Mutations in an antibody Fv designed against an Alcanivoracaceae AMP-binding protein

Target, an AMP-binding protein from Alcanivoracaceae (possibly a single domain): MILHSRRWIDHYVGEGRWGQRTLLDQFAHNRDAHPDREAVVDPPDRPDLVGTPARSLSYEAFGRAVDATAAELIRRGLAKDDIVVAQLPNIWELAMLYLAVARAGGVLTALPLQWRATDVGYVAELTGARLYIAADHAKGFDYIAMGRTLGFEQCLSLAELTAIAEGPVGPLPPVTVDANDIFTLCWTSGTESSLRACS

Starting Fv, with heavy (H:) and light (L:) chains each numbered sequentially: VH: EVQLEQSGAELMKPGASVKISCKATGYTYKNLLIEWIKQRPGHSLEWIGEILIEDDYPYYNEKVKGKVTFTADASSNTAYMQLSSLTSEDSAVYYCARTTFAGVYWGQGTTLTVSS VL: DIELTQSPATLSVTPGDSVSLSCRASQSVLSLIHWYQQKSHESPRLLIKYNTQRVSGIPSRFSGSGSGTDFTLSINSVETEDFGVYFCQQALRMEYTFGGGTKLDIK

Co-folded model of the target and the binder:
Amino acid sequence: MILHSRRWIDHYVGEGRWGQRTLLDQFAHNRDAHPDREAVVDPPDRPDLVGTPARSLSYEAFGRAVDATAAELIRRGLAKDDIVVAQLPNIWELAMLYLAVARAGGVLTALPLQWRATDVGYVAELTGARLYIAADHAKGFDYIAMGRTLGFEQCLSLAELTAIAEGPVGPLPPVTVDANDIFTLCWTSGTESSLRACS
Amino acid sequence: EVQLEQSGAELMKPGASVKISCKATGYTYKNLLIEWIKQRPGHSLEWIGEILIEDDYPYYNEKVKGKVTFTADASSNTAYMQLSSLTSEDSAVYYCARTTFAGVYWGQGTTLTVSS
Amino acid sequence: DIELTQSPATLSVTPGDSVSLSCRASQSVLSLIHWYQQKSHESPRLLIKYNTQRVSGIPSRFSGSGSGTDFTLSINSVETEDFGVYFCQQALRMEYTFGGGTKLDIK
């Protein structure tokens, strides 16, 4: 089965299939069984979204990108349960971040691309997140310039994220996932103008 | 605040081995990663590699493979660097360091002198 | 390895002058560069992380700029406490590398 990046995210993250099995364990099983199969495929309009060509990655290549990114996050001091805010289109790097942040022991919260300083600033304040990952530009908007106004300790561009993911794999601890661990946050809009985390 | 405390200066003969320590205090996180950096007199800084203390998991700069061995003691949050077959080129100050989102924290350095 | 070339090797200035220190990478490091100050017999001190982000406690007279392969550390109105050696480091990937340094001497 070939999964596009959006359908990859919906399949593994958004449908609750992983309630009794961790996202990391299921991906590791698929990587071991089918290292050469396509694990993730970019949307064909990626060039219009972020200006780079659409890609597909095998389970082995995607897994290596996950490991390299997770190791770099740990190297930079990402601690257990630290929250990472991401604002990216549904491209392979976003799918990779769901695994890489979880692999590093953190919690990813991916925000809608239409959200701007008020909403992203609210999430930054609410979560205390130290890292913001976003495209430099997507659909004509500079997310990194916005993010630098919002008090994150570090803002990481898509180009920088991709370069890290394609780099060497540093030291990485054994995979451990507690049944009580939160591996992602999602947001809902309420009629009372409140935003709530969901687990 | 993370503090890195290194062992004291060493005076060694050529051909010997030496072990330098770096203890992290004020640190409460798992997955403590310590970097090692060499600085010879009058030279720039050279990244030697890094070790993940809890898992005793090292990564070495290719240029130092065979010269340097990293180990760790997770119970004391202490990283170790052993240098073997010492030569005068190993005479340097050796630093340990820890990178975080806030910055990079350095140990005070350990001076190694190799003389006959 | 990504080589970093710093220039000038030495720079002599009068307190109050503004200066720029150059760091050039052999290939793009995007914006993943750090700037350090090292005084005699001391550990390096991080001034600027990731090209433009001043570390807490670093005076506003220090700023970083550039991208890709060409980076600059600027010091506006140099003070006597600013003399020492300045290093750049690429933070893109292992094996992390440092520049050769620029020595800032106060006249």
């Amino acid at each position: 089965m070939i999964l596009h990046s959006r359908r990859w995210i919906d399949h593994y993250v958004g449908e609750g299939r992983w309630g009794q099995r961790t996202l990391l364990d299921q991906f590791a099983h698929n990587r071991d069984a089918h290292p050469d199969r396509e694990a993730v495929v970019d949307p064909p309009d990626r060039p219009d979204l972020v200006g780079t060509p659409a890609r597909s990655l095998s389970y082995e290549a995607f897994g290596r990108a996950v490991d390299a990114t997770a190791a770099e996050l740990i190297r930079r001091g990402l601690a257990k349960d630290d929250i990472v805010v991401a604002q990216l289109p549904n491209i392979w790097e976003l799918a990779m971040l769901y695994l890489a942040v979880a692999r590093a022991g953190g919690v990813l919260t991916a925000l809608p691309l239409q959200w701007r300083a008020t909403d992203v600033g609210y999430v930054a304040e609410l979560t205390g997140a130290r890292l913001y990952i976003a495209a430099d530009h997507a659909k004509g908007f500079d997310y990194i310039a916005m993010g630098r106004t919002l008090g994150f300790e570090q803002c990481l561009s898509l180009a920088e994220l991709t370069a890290i993911a394609e780099g060497p794999v540093g030291p990485l601890p054994p995979v451990t996932v507690d049944a009580n661990d939160i591996f992602t946050l999602c947001w809902t809009s309420g009629t009372e103008s409140s935003l709530r985390a969901c687990s | 605040e993370v503090q890195l405390e290194q062992s004291g200066a060493e005076l060694m003969k050529p051909g010997a081995s030496v072990k330098i320590s770096c203890k992290a205090t004020g640190y409460t996180y798992k997955n403590l990663l310590i970097e090692w950096i060499k600085q010879r007199p009058g030279h720039s800084l050279e990244w030697i590699g890094e070790i993940l203390i809890e898992d005793d998991y090292p990564y070495y700069n290719e240029k130092v493979k065979g010269k340097v061995t990293f180990t760790a003691d997770a119970s004391s949050n202490t990283a170790y660097m052993q240098l073997s077959s010492l030569t005068s080129e190993d005479s340097a100050v050796y630093y340990c360091a820890r990178t975080t989102f806030a910055g990079v924290y350095w140990g005070q350095g350990t001076t190694l002198t190799v003389s006959s | 390895d990504i080589e970093l070339t710093q220039s000038p090797a030495t720079l002599s200035v009068t307190p109050g002058d503004s200066v720029s220190l150059s760091c050039r990478a052999s290939q793009s490091v995007l914006s993943l560069i750090h700037w350090y100050q090292q005084k005699s017999h001391e550990s390096p001190r991080l001034l600027i992380k990731y090209n433009t982000q001043r570390v807490s406690g670093i005076p506003s007279r220090f700023s970083g700029s550039g991208s890709g392969t060409d980076f600059t550390l600027s010091i506006n109105s140099v003070e006597t406490e600013d003399f020492g050696v300045y290093f750049c480091q690429q933070a893109l990937r292992m094996e992390y590398t440092f520049g050769g340094g620029t020595k800032l001497d106060i006249k």

Every structure and outcome below came from computational prediction, and none was measured in an experiment.

Step 1. L:tyrosine 50 was mutated to glutamine and L:arginine 93 to phenylalanine. L:Tyr50, in CDR-L2, had rested against target Arg76 and Gln154; L:Arg93, in CDR-L3, had hydrogen-bonded to the target's Ala163 backbone and touched its Pro168. The pair was predicted to greatly underperform the starting design, which remained the running best. L:Gln50 left target Arg76 and bonded to the target's Cys155 backbone, while L:Phe93 kept its neighbours without the hydrogen bond. Either loss could have mattered.

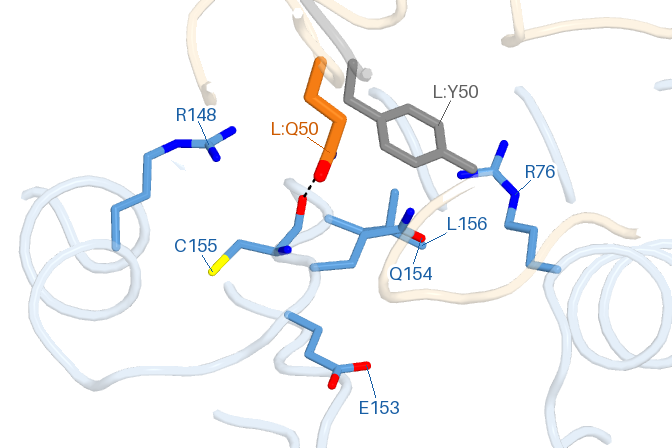
L:tyrosine 50 to glutamine, with the old side chain gray, the new one orange, and target residues including Arg76, Gln154 and Cys155 blue. The close-ups each come from a single predicted structure, whose polar contacts are dashed; the text counts only contacts that most of the models share.

Step 2. L:serine 31 was mutated to tryptophan and L:tyrosine 50 to phenylalanine. L:Ser31, in CDR-L1, had only grazed target Glu160, and L:Tyr50 had lain against target Arg76 and Gln154. Together the mutations seemed to diminish predicted affinity, and both were dropped. The Fv docked differently, with L:Trp31 against target Ile83, Leu126 and Thr127, and L:Phe50 also against Leu126. The indole may have been too large for the original site, though its effect was not isolated.

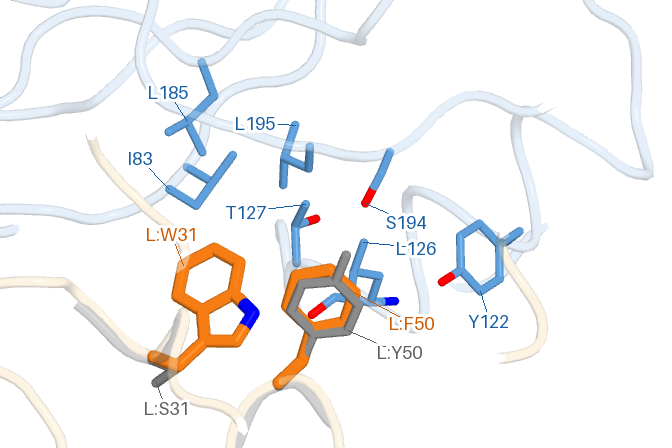
L:serine 31 to tryptophan and L:tyrosine 50 to phenylalanine, with target Ile83, Leu126 and Thr127.

Step 3. H:asparagine 31, a CDR-H1 residue in contact with target Ile74, was mutated to tyrosine. Taken on its own, the mutation appeared to strongly disfavor modelled binding and was not kept. The Fv could no longer be placed reliably, so there were no contacts to explain the result.

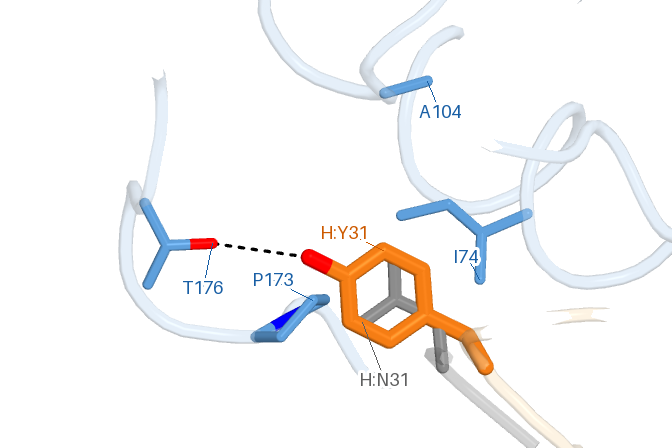
H:asparagine 31 to tyrosine, with target Ile74, Ala104 and Pro173.

Step 4. H:threonine 99 in CDR-H3, which had brushed target Arg75, Arg76 and Gly77, was mutated to aspartate. The variant's computed affinity came out far behind that of the running best, and threonine stayed. No dependable binding geometry emerged. An acid would ordinarily complement two arginines, but this short one may have buried its charge without reaching either.

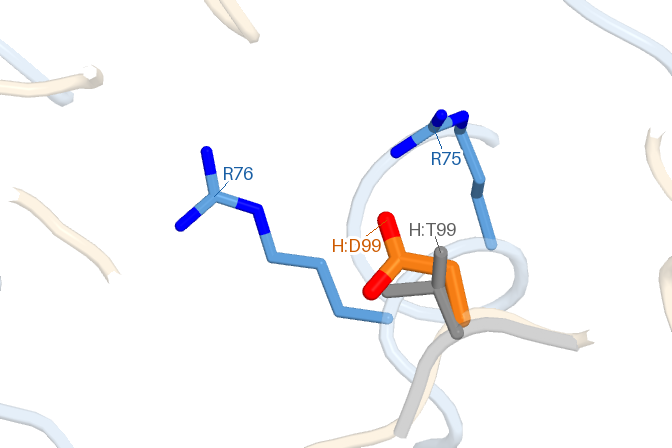
H:threonine 99 to aspartate, with target Arg75 and Arg76.

Step 5. H:tyrosine 59 was mutated to aspartate and L:glutamine 53 to leucine. H:Tyr59, in CDR-H2, had leaned on target Pro171; L:Gln53, in CDR-L2, had lightly touched target Arg148, Glu153, Gln154 and Cys155. In the prediction, this set underperformed the running best by a wide margin and was discarded. Its placement was uncertain. Replacing a ring beside proline with a charge was a plausible cost, but the leucine could also have contributed.

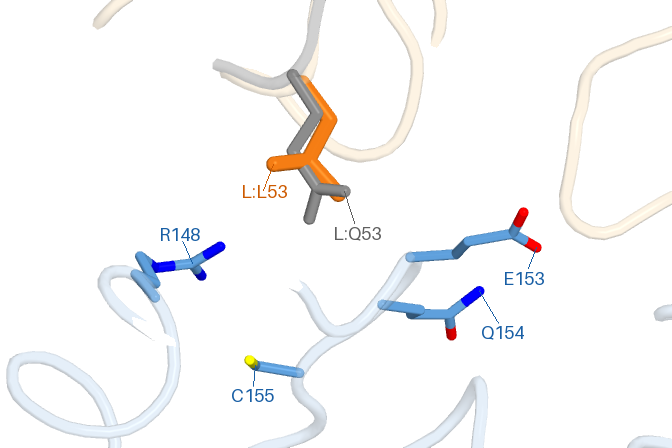
L:glutamine 53 to leucine, with target Arg148, Glu153, Gln154 and Cys155.

Step 6. H:glutamate 35 in CDR-H1, which had formed a salt bridge with target Arg75, was mutated to tryptophan. This seemed to diminish modelled affinity, so glutamate was retained. H:Trp35 found no lasting contact with the target, and the Fv shifted, taking H:Leu33, H:Glu50 and H:Leu52 off target Pro171. Contacts gained elsewhere apparently did not repay the lost charge pair and disturbed packing.

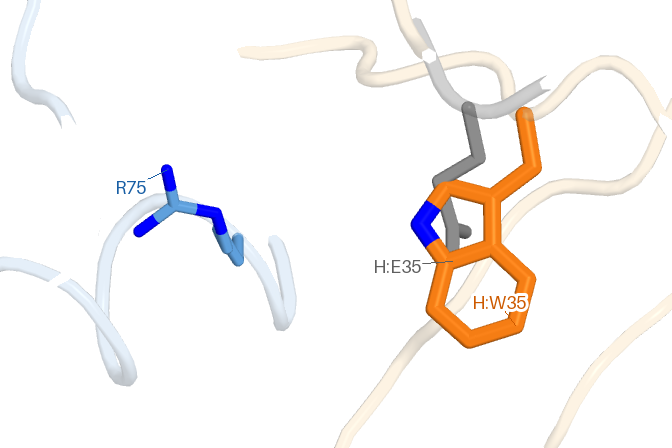
H:glutamate 35 to tryptophan, with target Arg75.

Step 7. H:glutamate 50 in CDR-H2 was mutated to glutamine. It had made another salt bridge with target Arg75 and had touched target Pro171. By itself, the mutation appeared highly unfavorable to predicted binding and was set aside. The complex had no trustworthy arrangement. Because glutamine preserved the approximate shape while removing the charge, the result suggested that target Arg75 needed a negative partner here.

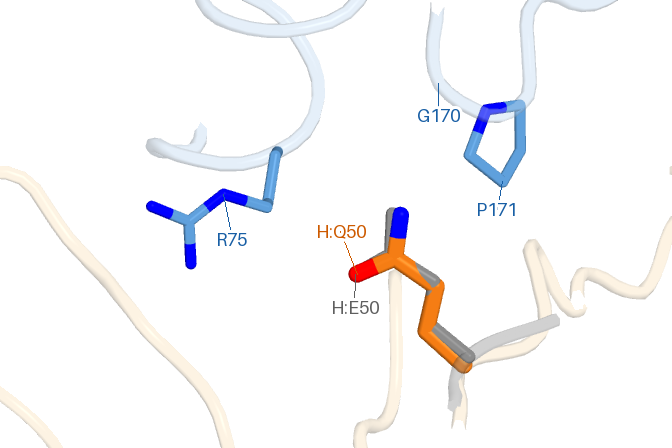
H:glutamate 50 to glutamine, with target Arg75, Gly170 and Pro171.

Step 8. H:threonine 99, at the fringe of target Arg75, Arg76 and Gly77, was mutated to glutamate. Set against the running best, the variant's predicted affinity came out ahead, and the mutation was carried forward. H:Glu99 formed a salt bridge with target Arg75 and lay against target Arg76. Aspartate had offered the same charge in step 4, so glutamate's extra methylene probably supplied the necessary reach.

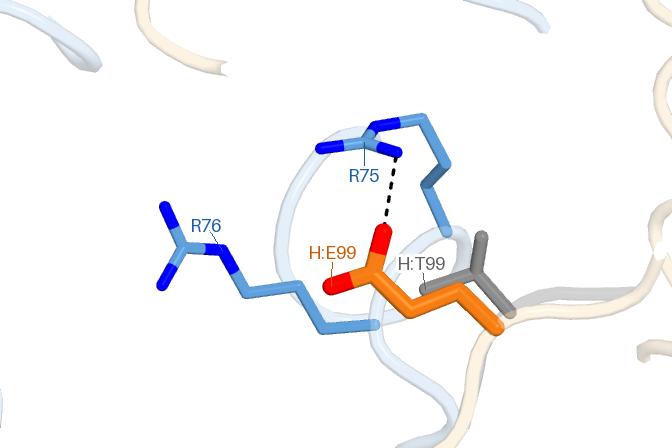
H:threonine 99 to glutamate, with target Arg75 and Arg76.

Step 9. With H:Glu99 in place, H:asparagine 31, still touching target Ile74, was again mutated to tyrosine. The variant was computed to outperform the running best and replaced it. H:Tyr31 spanned target Ile74 and Pro173, nonpolar surfaces suited to a ring. H:Phe101 also gained a backbone hydrogen bond to target Gln154, and framework residue L:Lys49 a salt bridge with target Glu153. Only H:Glu99 distinguished this from step 3, so it may have anchored the Fv in a position where tyrosine could fit.

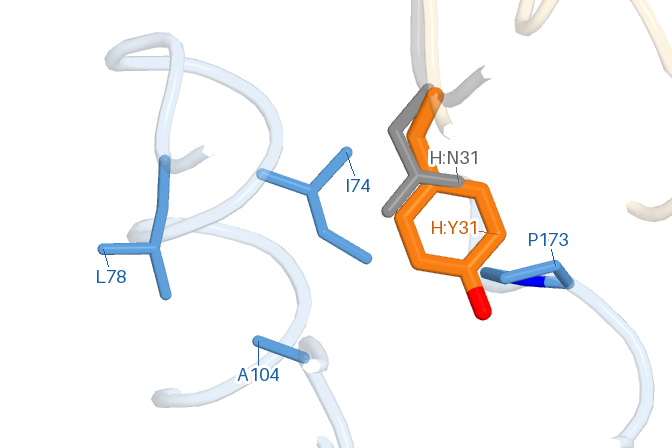
H:asparagine 31 to tyrosine, with target Ile74, Leu78, Ala104 and Pro173.

Step 10. H:phenylalanine 101 in CDR-H3 was mutated to leucine. It had nestled among target Arg76, Gly77, Leu78, Arg130, Leu131, Glu153 and Gln154, with its backbone bonded to Arg76 and Gln154. The mutation seemed to leave predicted affinity roughly intact, and the running best kept phenylalanine. H:Leu101 packed against only target Arg130 and Gln154 but preserved the backbone hydrogen bonds, which perhaps mattered more than the ring's broad coverage.

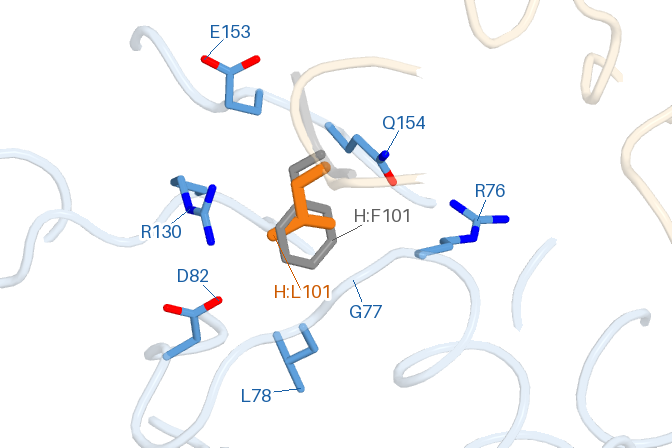
H:phenylalanine 101 to leucine, with target Arg76, Leu78, Arg130 and Gln154.

Step 11. H:tyrosine 31, lying across target Ile74 and Pro173, was mutated to valine. Taken alone, this appeared to disfavor computed binding sharply, and tyrosine stayed. No reliable docking was found. Hydrophobicity alone was apparently insufficient: short, branched valine may have matched neither tyrosine's reach nor the fit of the original asparagine.

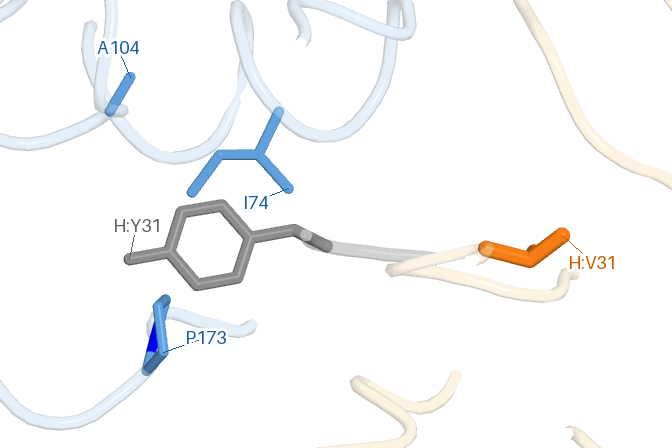
H:tyrosine 31 to valine, with target Ile74, Ala104 and Pro173.

Step 12. H:lysine 30 was mutated to serine and H:phenylalanine 101 to arginine. H:Lys30, in CDR-H1, had touched target Lys80 and bonded to the target's Thr176 backbone; H:Phe101 had occupied the site around target Arg76, Leu78 and Arg130. Expected affinity came out far behind that of the running best, and neither mutation was kept. The Fv moved to another surface, where H:Arg101 paired with target Asp119 and touched target Tyr122, while H:Ser30 scarcely reached target Thr191. The target's arginines may have repelled the new positive charge, but losing the lysine could also have been responsible.

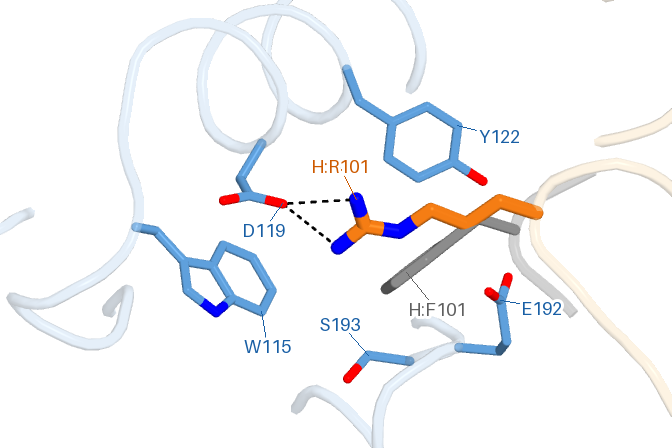
H:phenylalanine 101 to arginine, with target Asp119, Tyr122 and Glu192.

Step 13. L:tyrosine 96 in CDR-L3, which had both hydrogen-bonded to and rested against target Arg75, was mutated to tryptophan. The variant was predicted to underperform the running best severely and was dropped. Its position on the target was unresolved. The larger ring may have crowded target Arg75 and the heavy-chain acids around it.

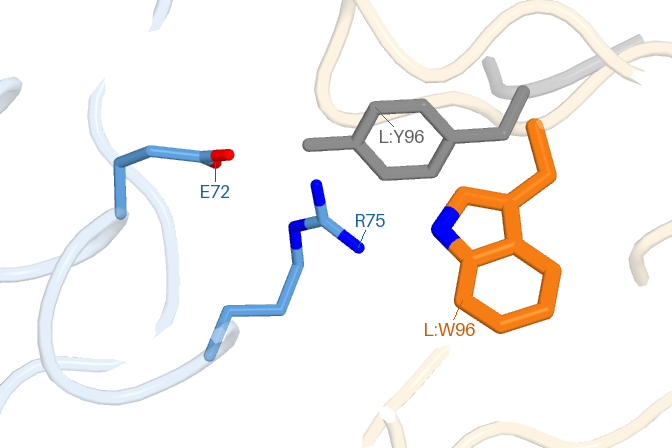
L:tyrosine 96 to tryptophan, with target Glu72 and Arg75.

Step 14. L:leucine 32 was mutated to glutamine and L:tyrosine 96 to phenylalanine. L:Leu32, in CDR-L1, had sat against target Glu160, and L:Tyr96 had held target Arg75 through packing and a hydrogen bond. The pair seemed to enhance predicted affinity, and both entered the running best. L:Gln32 hydrogen-bonded to target Arg76 and Glu160, while L:Phe96 stayed against target Arg75 without the hydrogen bond. L:Tyr50 and the L:Ala91 backbone gained bonds to target Gln154 and Arg76, respectively, though H:Phe101 lost some contact with both. An amide plausibly suited the charged surroundings better than leucine, but neither mutation was tested alone.

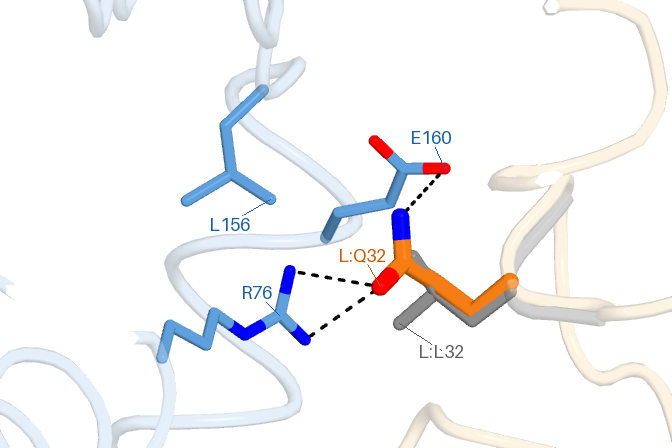
L:leucine 32 to glutamine, with target Arg76, Leu156 and Glu160.

Step 15. H:leucine 52 in CDR-H2, which had covered target Pro171, Leu172 and Pro173, was mutated to lysine. On its own, the mutation appeared to weigh heavily against modelled binding, and leucine was retained. H:Lys52 touched only target Pro173. H:Tyr31 also lost target Ile74 and Pro173, and H:Leu33 lost target Pro171. A charge on this nonpolar loop probably loosened the surrounding packing.

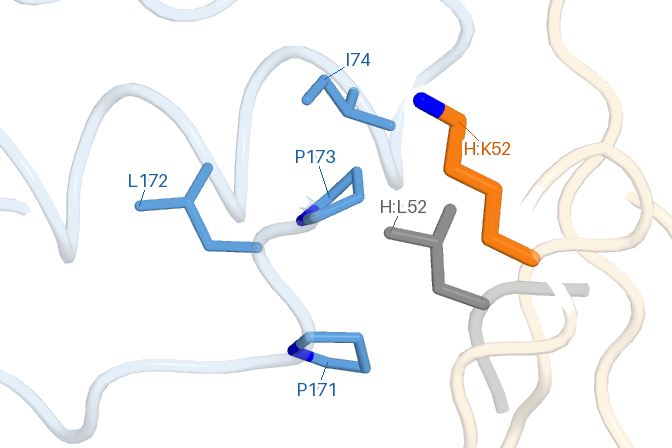
H:leucine 52 to lysine, with target Ile74, Pro171, Leu172 and Pro173.

The best design overall came from step 14. It combined H:asparagine 31 to tyrosine, H:threonine 99 to glutamate, L:leucine 32 to glutamine and L:tyrosine 96 to phenylalanine. It was predicted to bind far better than the start, with a confidently modelled interface.

Final Fv: VH: EVQLEQSGAELMKPGASVKISCKATGYTYKYLLIEWIKQRPGHSLEWIGEILIEDDYPYYNEKVKGKVTFTADASSNTAYMQLSSLTSEDSAVYYCARETFAGVYWGQGTTLTVSS VL: DIELTQSPATLSVTPGDSVSLSCRASQSVLSQIHWYQQKSHESPRLLIKYNTQRVSGIPSRFSGSGSGTDFTLSINSVETEDFGVYFCQQALRMEFTFGGGTKLDIK

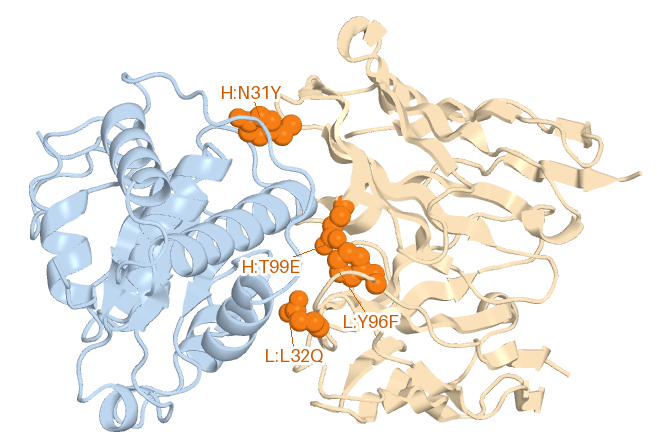
The whole final complex, with the target pale blue, the Fv pale orange and the mutated side chains as orange spheres.

The predictions favored a binder that surrounded target Arg75 with acids. H:Glu35 and H:Glu99 made the salt bridges in the final model, with H:Glu50 alongside and a six-membered ring, L:Phe96, against the arginine. Shortening H:Glu99's position to aspartate, neutralizing H:Glu50, or placing tryptophan at H:35 or L:96 was disfavored.

Along target Pro171 to Pro173 and nearby Ile74, the predictions favored nonpolar and aromatic cover from H:Leu33, H:Leu52, H:Tyr57 and H:Tyr59, joined by H:Tyr31 only once H:Glu99 was present. Lysine at H:52 and valine at H:31 fared poorly. H:101 accepted phenylalanine or leucine, each with its backbone bonded to target Arg76.

Around target Arg76, Gln154 and Glu160, the favored design offered hydrogen-bonding side chains, L:Gln32 and L:Tyr50. Variants that replaced L:Tyr50 or put a charge at H:59 or H:101 were disfavored, although those cautions, like the support for L:Gln32, rested on paired mutations.